# Tuning a nanobody against a bacterial peptidoglycan-binding protein

The target is a peptidoglycan-binding protein from Gammaproteobacteria, possibly a single domain of it.

Target sequence: MEGLIIDVPRGVTQIGALDVVTLNRGRRDGLLEGNVLAVIKTGETVRDRQTGEPLKIPDEAAGWLMVFRSYDRLSYGLVLKATRSLAVLDKVRNP

Starting nanobody sequence: QVQLVESGGGLVQAGGSLRLSCAASESLSSLILVGWFRQAPGPEREFVATILISNGVTYYRNSVKGRFTISRDNAKNTVYLQMNNMKPEDTAVYYCAAVAEIVTNPNRVKRYWGQGTQVTVSS

Predicted starting complex, target first:
């Protein structure tokens, strides 16, 4: 299962433990209350200015969350830990 | 307004066991989740264990899996952390946390923390 964060708390400096995020996946996608997901920052591809070669910056885990409410096509998760600030369009997937 | 009162902290020898209790001032059924966090000397509290109230599903920090067990007693409005085979690195102040929904806004929550209880594991 792979999905995205589509809403995060506003007005905070950094999204962290026990903050709520909204996911664009729900029961129809196999997400149930108690499921734990990893939050992933997708690495960008940059160009080496000296060689012209594209370089992929690796994806990085940014935290994990537990789903506490699941509807058909969306769900809410509680952050258990975040090592980076979580944001809309961050990827979520099975750990 | 939910109040959380931790108890059961203290000094224990390595390999020993300790059980923490977190008594909530309201029914656990009004909460989404209860969990334990801990803070050793250093900058951040670390996640230890959680229990989702609706279905009893638990999740643990990897370093405590198989040694710690979170459980609940709904009749007493209390969540427990049973800590077995304790190690010096488990030494920390342990905090109970609870999460409740804001009634009119299901994508927002209210967070509550206890006062903390010291756990010290001697080598």
């Amino acid at each position: 299962m792979e999905g995205l964060i589509i809403d995060v708390p506003r007005g905070v400096t950094q999204i962290g433990a026990l903050d709520v995020v909204t996911l664009n996946r729900g029961r129809r996608d196999g997400l149930l209350e108690g499921n734990v997901l990893a939050v992933i920052k997708t690495g960008e591809t940059v160009r080496d200015r000296q060689t012209g070669e594209p370089l992929k910056i690796p994806d990085e885990a940014a935290g994990w969350l537990m789903v506490f409410r699941s509807y058909d096509r969306l769900s809410y998760g509680l952050v258990l830990k975040a090592t980076r600030s979580l944001a809309v369009l961050d990827k979520v997937r099975n750990p | 307004q939910v109040q959380l009162v931790e108890s059961g902290g203290g000094l224990v020898q390595a390999g020993g066991s300790l059980r923490l209790s977190c008594a909530a001032s309201e029914s656990l059924s009004s909460l989404i989740l209860v969990g334990w966090f801990r803070q050793a000397p250093g900058p951040e509290r670390e996640f230890v264990a959680t229990i989702l109230i609706s279905n009893g599903v638990t999740y643990y920090r990897n370093s405590v899996k198989g040694r710690f067990t979170i459980s609940r007693d709904n009749a007493k409005n209390t969540v427990y952390l049973q800590m077995n085979n304790m190690k010096p690195e488990d030494t920390a102040v342990y905090y109970c946390a609870a999460v409740a929904e804001i009634v009119t806004n299901p994508n927002r929550v209210k967070r509550y923390w206890g006062q903390g209880t010291q756990v010290t594991v001697s080598s």

Residues are numbered sequentially along each chain, not by an antibody scheme. All structures and binding changes here came from computation, not from experiment.

The starting nanobody lay across a largely hydrophobic face of the target's strands. Its framework and CDR3 surrounded target Leu18, CDR1 rested on target Phe68 and Leu78, and CDR2 reached target Glu33 and Met66. CDR3 also formed salt bridges with target Asp19 and Arg69. Each round changed the parent, the best design so far, and was compared with it.

## Round 1: S54N

Binder Ser54, in CDR2, hydrogen-bonded to target Glu33. With asparagine there, predicted affinity was lower. No reliable pose emerged, but the longer side chain may have been unable to reproduce serine's short-range bond.

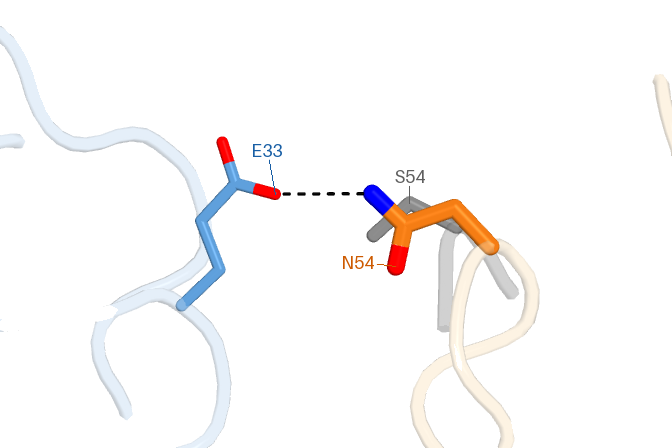
S54N beside target Glu33, with the old side chain gray, the new one orange and target residues blue. Each close-up shows one of several predicted models, with close polar atoms joined by dashes; the description keeps to bonds found in a majority of the models.

## Round 2: V57Y

Binder Val57, also in CDR2, packed against target Gly34. The tyrosine variant ranked much lower and could not be placed with confidence. Glycine lets a neighbour approach the backbone closely, probably leaving little room for a ring.

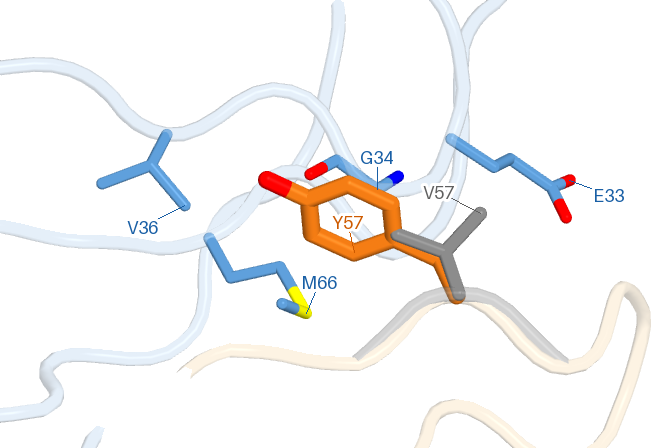
V57Y laid onto the parent's pose near target Glu33, Gly34, Val36 and Met66.

## Round 3: S54T + Y59W + R111I

Binder Ser54 bonded to target Glu33, and Tyr59 in CDR2 lay on target Val36 and Leu80. In CDR3, Arg111 touched target Leu18 and paired with target Asp19. Predicted binding was reduced, and the pose was uncertain. Isoleucine cannot form a salt bridge, though any of the three changes could have been responsible.

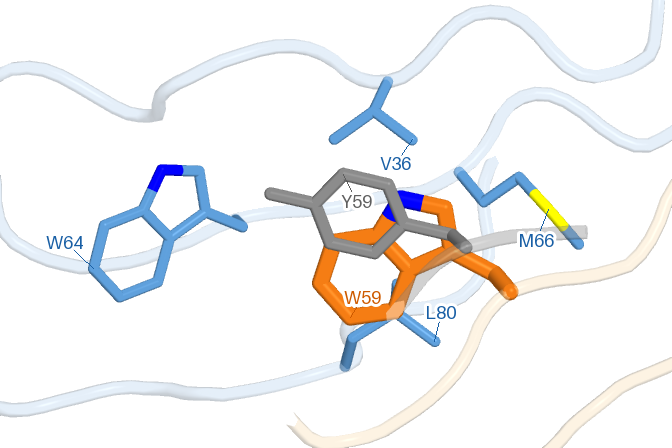
Y59W among target Val36, Trp64, Met66 and Leu80.

## Round 4: L33R + S54V + N107K

Binder Leu33 in CDR1 touched target Leu78, Ser54 bonded to target Glu33, and Asn107 in CDR3 rested on target Tyr76. The combination was predicted to be highly damaging and gave no dependable pose. Placing a charge against hydrophobic residues and removing a hydroxyl were both plausible costs.

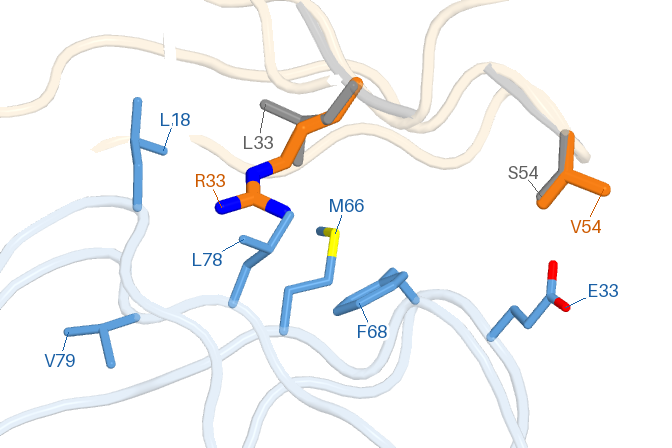
L33R and S54V laid onto the parent's pose near target Leu18, Glu33, Phe68 and Leu78.

## Round 5: V57K + P106Y + N107W

Binder Val57 met target Gly34, the backbone of Pro106 in CDR3 bonded to target Arg69, and Asn107 touched target Tyr76. This variant was predicted to bind more weakly. Without a trustworthy pose, crowding by three larger side chains was only a guess.

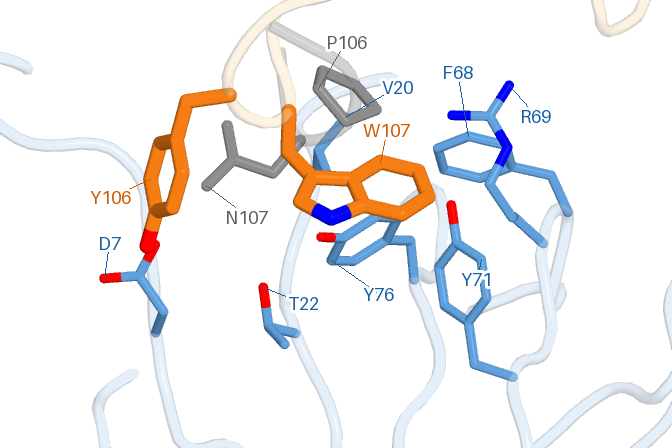
P106Y and N107W laid onto the parent's pose near target Phe68, Arg69 and Tyr76.

## Round 6: V57A

Binder Val57 still sat against target Gly34. Alanine improved predicted binding, and V57A was carried forward. The new side chain only grazed target Gly34 and Met66. Together with the tyrosine result, this suggested that less bulk let CDR2 settle more comfortably.

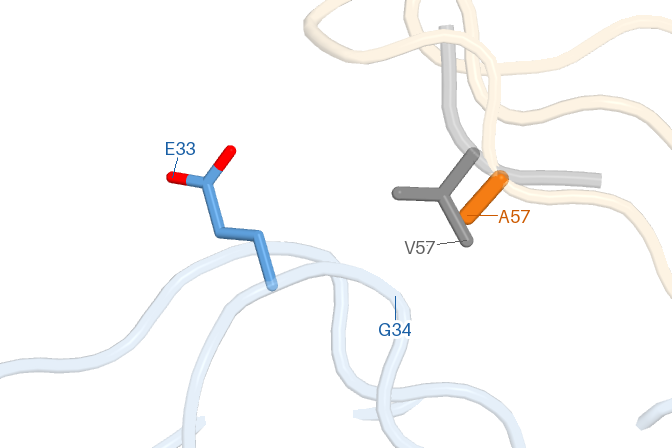
V57A next to target Glu33 and Gly34.

## Round 7: N107A

Binder Asn107 leaned on target Tyr76. Predicted binding was essentially unchanged with alanine, so the parent was retained. Ala107 still touched that tyrosine, although binder Val99 lost contact with target Leu18. The amide apparently contributed little.

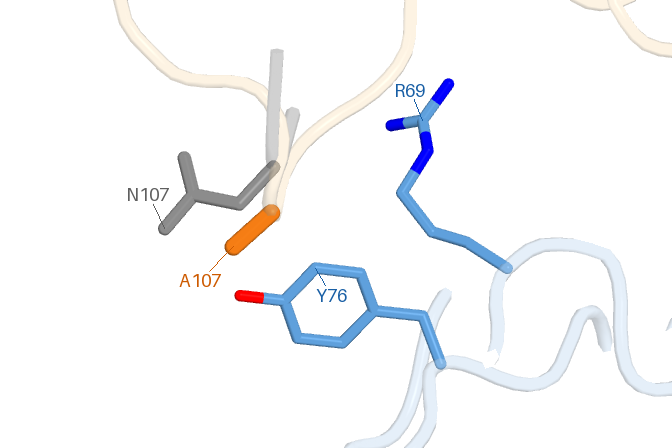
N107A near target Arg69 and Tyr76.

## Round 8: I32F

Binder Ile32, in CDR1, packed against target Phe68. Phenylalanine made predicted affinity much lower and left the pose unresolved. Aromatic rings often pair well, but this one may have been too large for the space.

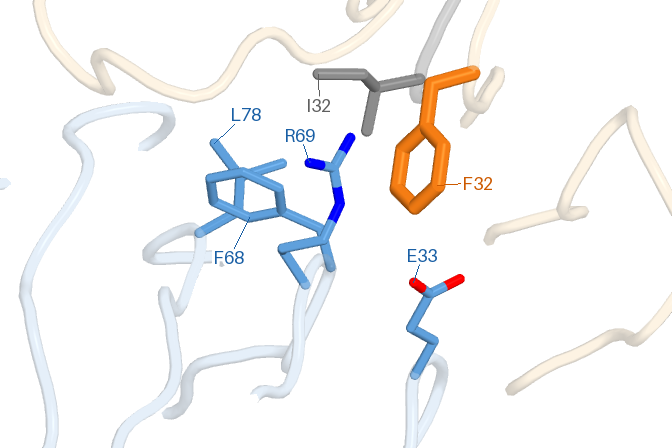
I32F near target Glu33, Phe68, Arg69 and Leu78.

## Round 9: N55T

Binder Asn55, in CDR2, hydrogen-bonded to the backbone of target Glu33. Threonine ranked far lower, with no convincing pose. Being shorter and branched, it may have missed the bond or distorted the loop.

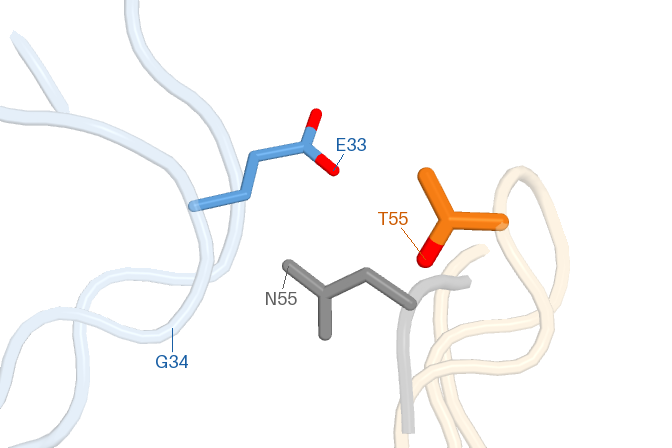
N55T beside target Glu33 and Gly34.

## Round 10: E101A

Binder Glu101, in CDR3, formed a salt bridge with target Arg69. Alanine was predicted to be advantageous, and E101A joined V57A in the parent. Ala101 made no lasting contact, so the contacts did not explain the gain. A salt bridge may barely repay the cost of stripping water from its charges.

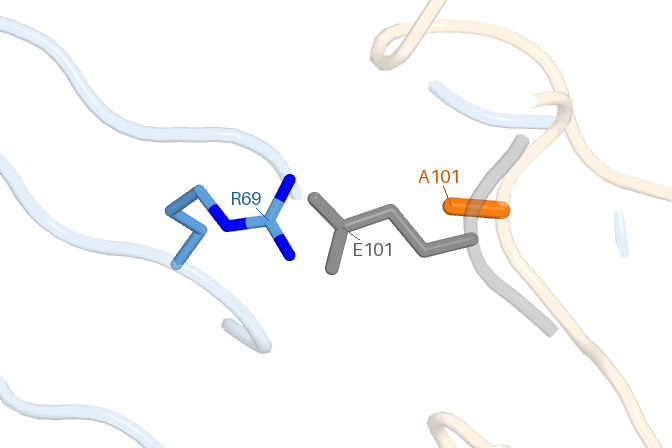
E101A near target Arg69.

## Round 11: T50L + S54R + Y59I

In the binder's CDR2, Thr50 touched target Met66 and Leu80, Ser54 bonded to target Glu33, and Tyr59 covered target Val36 and Leu80. The variant ranked lower. Leu50 kept both partners, while Ile59 exchanged target Leu80 for Met66. Arg54 paired with target Glu33 but also approached target Arg27 and Arg69, where repulsion may have outweighed that attraction.

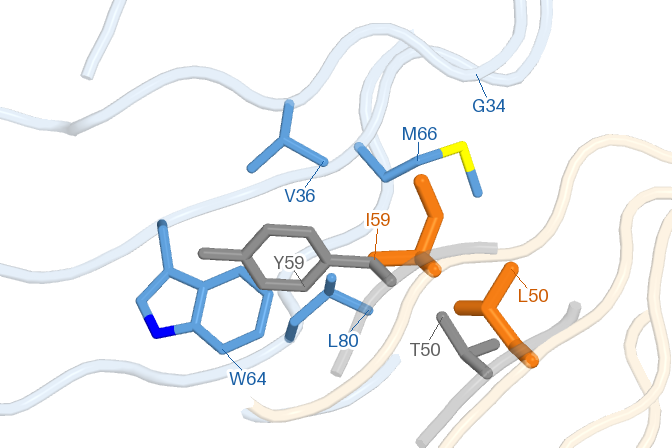
T50L and Y59I among target Gly34, Val36, Trp64, Met66 and Leu80.

## Round 12: S54R + Y59F + R111Y

Binder Ser54 and Tyr59 had those same partners. Arg111 packed on target Leu18, bonded to its backbone and paired with target Asp19. Predicted binding was sharply reduced. Phe59 preserved the packing and Tyr111 held on to target Leu18, but the Asp19 salt bridge disappeared. Arg54 again paired with target Glu33 while lying near target Arg69. Either electrostatic cost could have mattered.

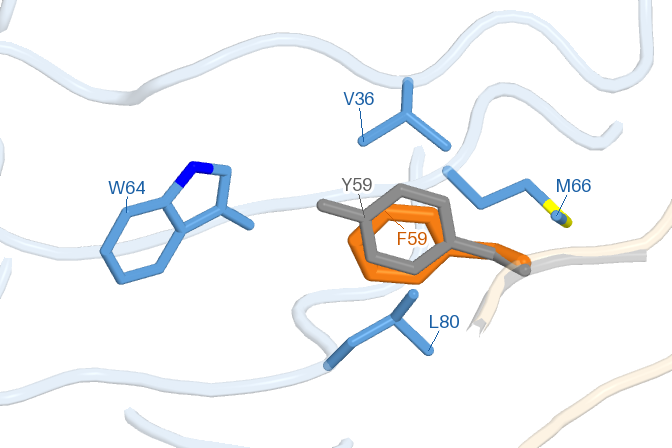
Y59F among target Val36, Trp64, Met66 and Leu80.

## Round 13: I32F

This change returned in the parent that now carried E101A, with binder Ile32 still on target Phe68. Predicted affinity was again much lower. Phe32 reached target Met66 as well as Phe68, but the pose shifted and binder Leu52 lost target Glu33 and Phe68. The ring seemed to gain contact at its neighbours' expense.

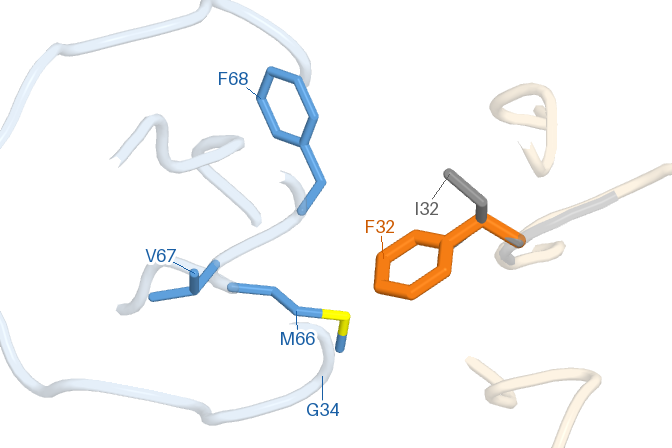
I32F, with the old binder laid onto the new pose, near target Gly34, Met66, Val67 and Phe68.

## Round 14: I32E + N107A + R111K

Binder Ile32 touched target Phe68, Asn107 touched target Tyr76, and Arg111 engaged target Leu18 and Asp19. The variant was predicted to bind more tightly, and all three changes were carried forward.

In a shifted pose, Glu32 kept the packing on target Phe68 and added a salt bridge to target Arg69, whose earlier acidic partner E101A had removed. Ala107 formed a backbone-to-backbone hydrogen bond with target Arg10, and Lys111 preserved the salt bridge to target Asp19. Binder Phe37 gained target Ala17 and Leu80, while Thr50 and Leu52 lost some packing. The new charge pair was a plausible benefit, but no single change could be credited.

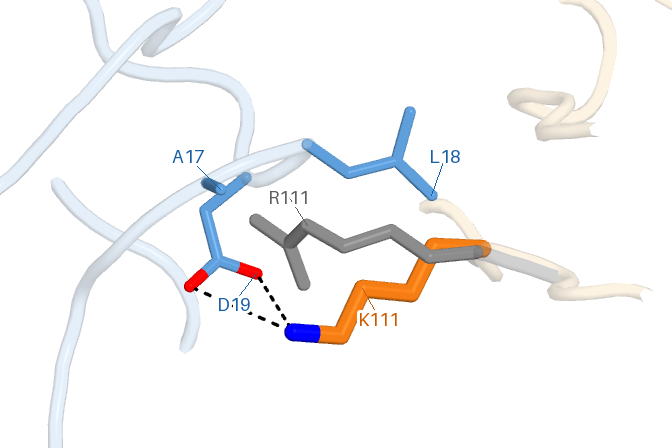
R111K, with the old binder laid onto the new pose, beside target Ala17, Leu18 and Asp19.

## Round 15: L33V + R108G + Y112W

Binder Leu33 packed on target Phe68 and Leu78. In CDR3, Arg108 sat near the like-charged target Arg10, and Tyr112 brushed target Leu18. The result ranked far below the parent. Val33 kept both partners and added target Met66, Gly108 made no stable contact, and Trp112 remained peripheral. Binder Phe37 lost target Leu80. Glycine may have loosened CDR3 enough to outweigh any relief from repulsion, though the cause was not isolated.

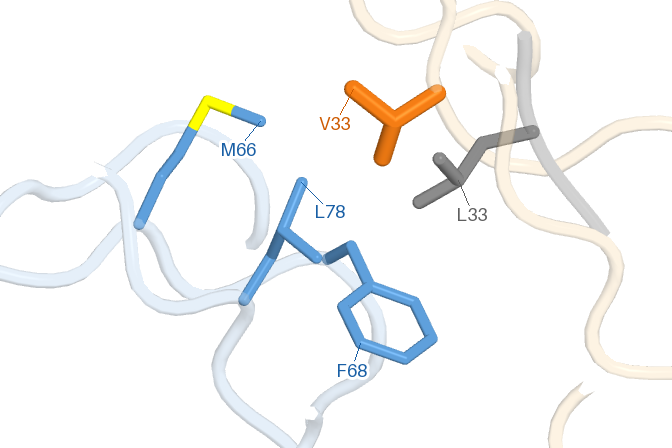
L33V against target Met66, Phe68 and Leu78.

## Round 16: V103G

Binder Val103, in CDR3, had no persistent contact with the target. Glycine was predicted to be severely damaging. It made no contact either, but the pose moved: binder Leu33 lost target Phe68, Phe37 lost target Leu80, and Glu44 lost its salt bridge to target Lys81. Valine probably helped hold the loop in shape.

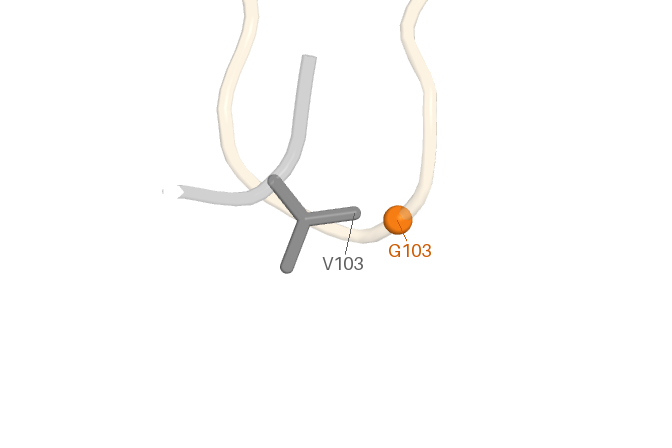
V103G, with no target residue close enough to be drawn.

## Round 17: I102G + P106Y + A107N

Binder Ile102, in CDR3, packed on target Phe68 and Tyr76, and its backbone bonded to target Arg69. Pro106 touched target Tyr76, and Ala107 bonded to the backbone of target Arg10. Predicted affinity was far lower. Tyr106 spread over target Val20, Phe68 and Tyr76, and Asn107 bonded to target Asp7 instead, but Gly102 made no steady contact. The new interactions probably could not replace the lost anchor and the rigidity of proline.

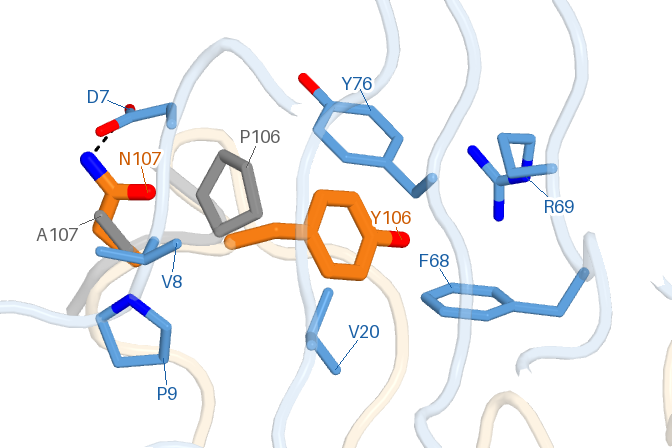
P106Y and A107N near target Asp7, Val20, Phe68, Arg69 and Tyr76.

## Round 18: I102D

Binder Ile102, lying on target Phe68 and Tyr76 and bonded to target Arg69, was now changed alone. The aspartate variant was predicted to bind much more weakly. Asp102 found no stable partner despite the nearby arginine, and the pose shifted. Like the glycine variant, it suggested that this site needed hydrophobic bulk.

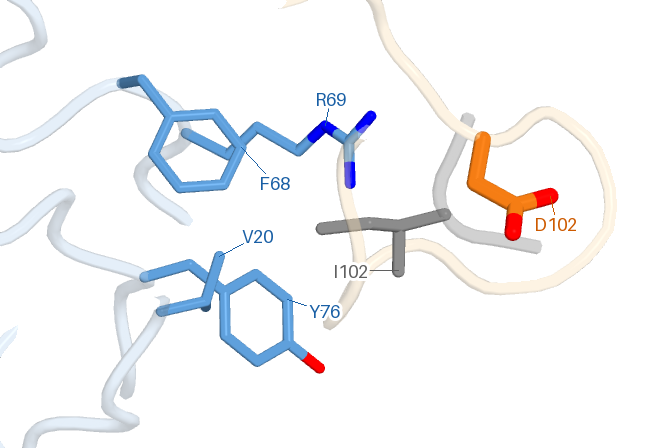
I102D near target Val20, Phe68, Arg69 and Tyr76.

## The final design

The best design came from round 14 and carried I32E + V57A + E101A + N107A + R111K. It ranked far higher than the start, and its interface was predicted with confidence.

Final nanobody sequence: QVQLVESGGGLVQAGGSLRLSCAASESLSSLELVGWFRQAPGPEREFVATILISNGATYYRNSVKGRFTISRDNAKNTVYLQMNNMKPEDTAVYYCAAVAAIVTNPARVKKYWGQGTQVTVSS

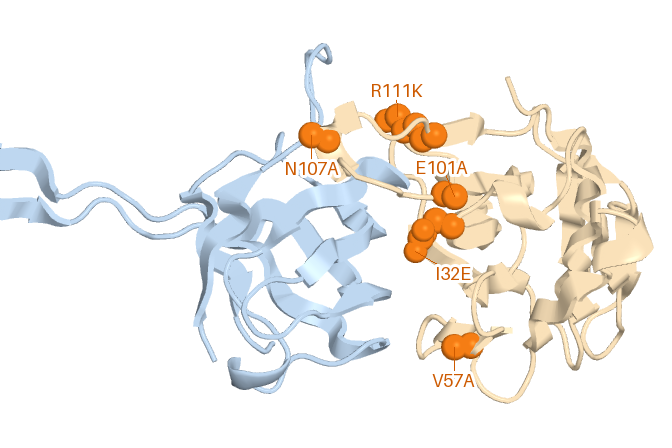
The final complex, with the target pale blue, the binder pale orange and side chains that differ from the start shown as orange spheres.

## What this target wants from a binder

The predictions favored hydrophobic cover of the strand face. Binder Leu33, Leu52 and Ile102 gathered around target Phe68, with Ile102 and Pro106 on target Tyr76. Binder Phe37, Val99 and Trp113 enclosed target Leu18, while Phe37 and Phe47 met target Leu80, and Thr50 and Tyr59 met target Met66. Of these, Ile102 had the most direct support from a single change.

Around that core, the favored design placed an acid at binder position 32 for target Arg69, a base at 111 for target Asp19, and Glu44 opposite target Lys81. The predictions also preferred Ser54 and Asn55 near target Glu33, and alanine at binder positions 57 and 101. Alanine was enough at 107.

They argued against phenylalanine at binder position 32, bulk at 57, aspartate at 102 and glycine at 103. On the weaker evidence of combined changes, they also disfavored arginine at 54, tyrosine at 106 and loss of the positive charge at 111. Extra contacts did not guarantee better predicted binding, and even a residue that touched nothing could be worth keeping.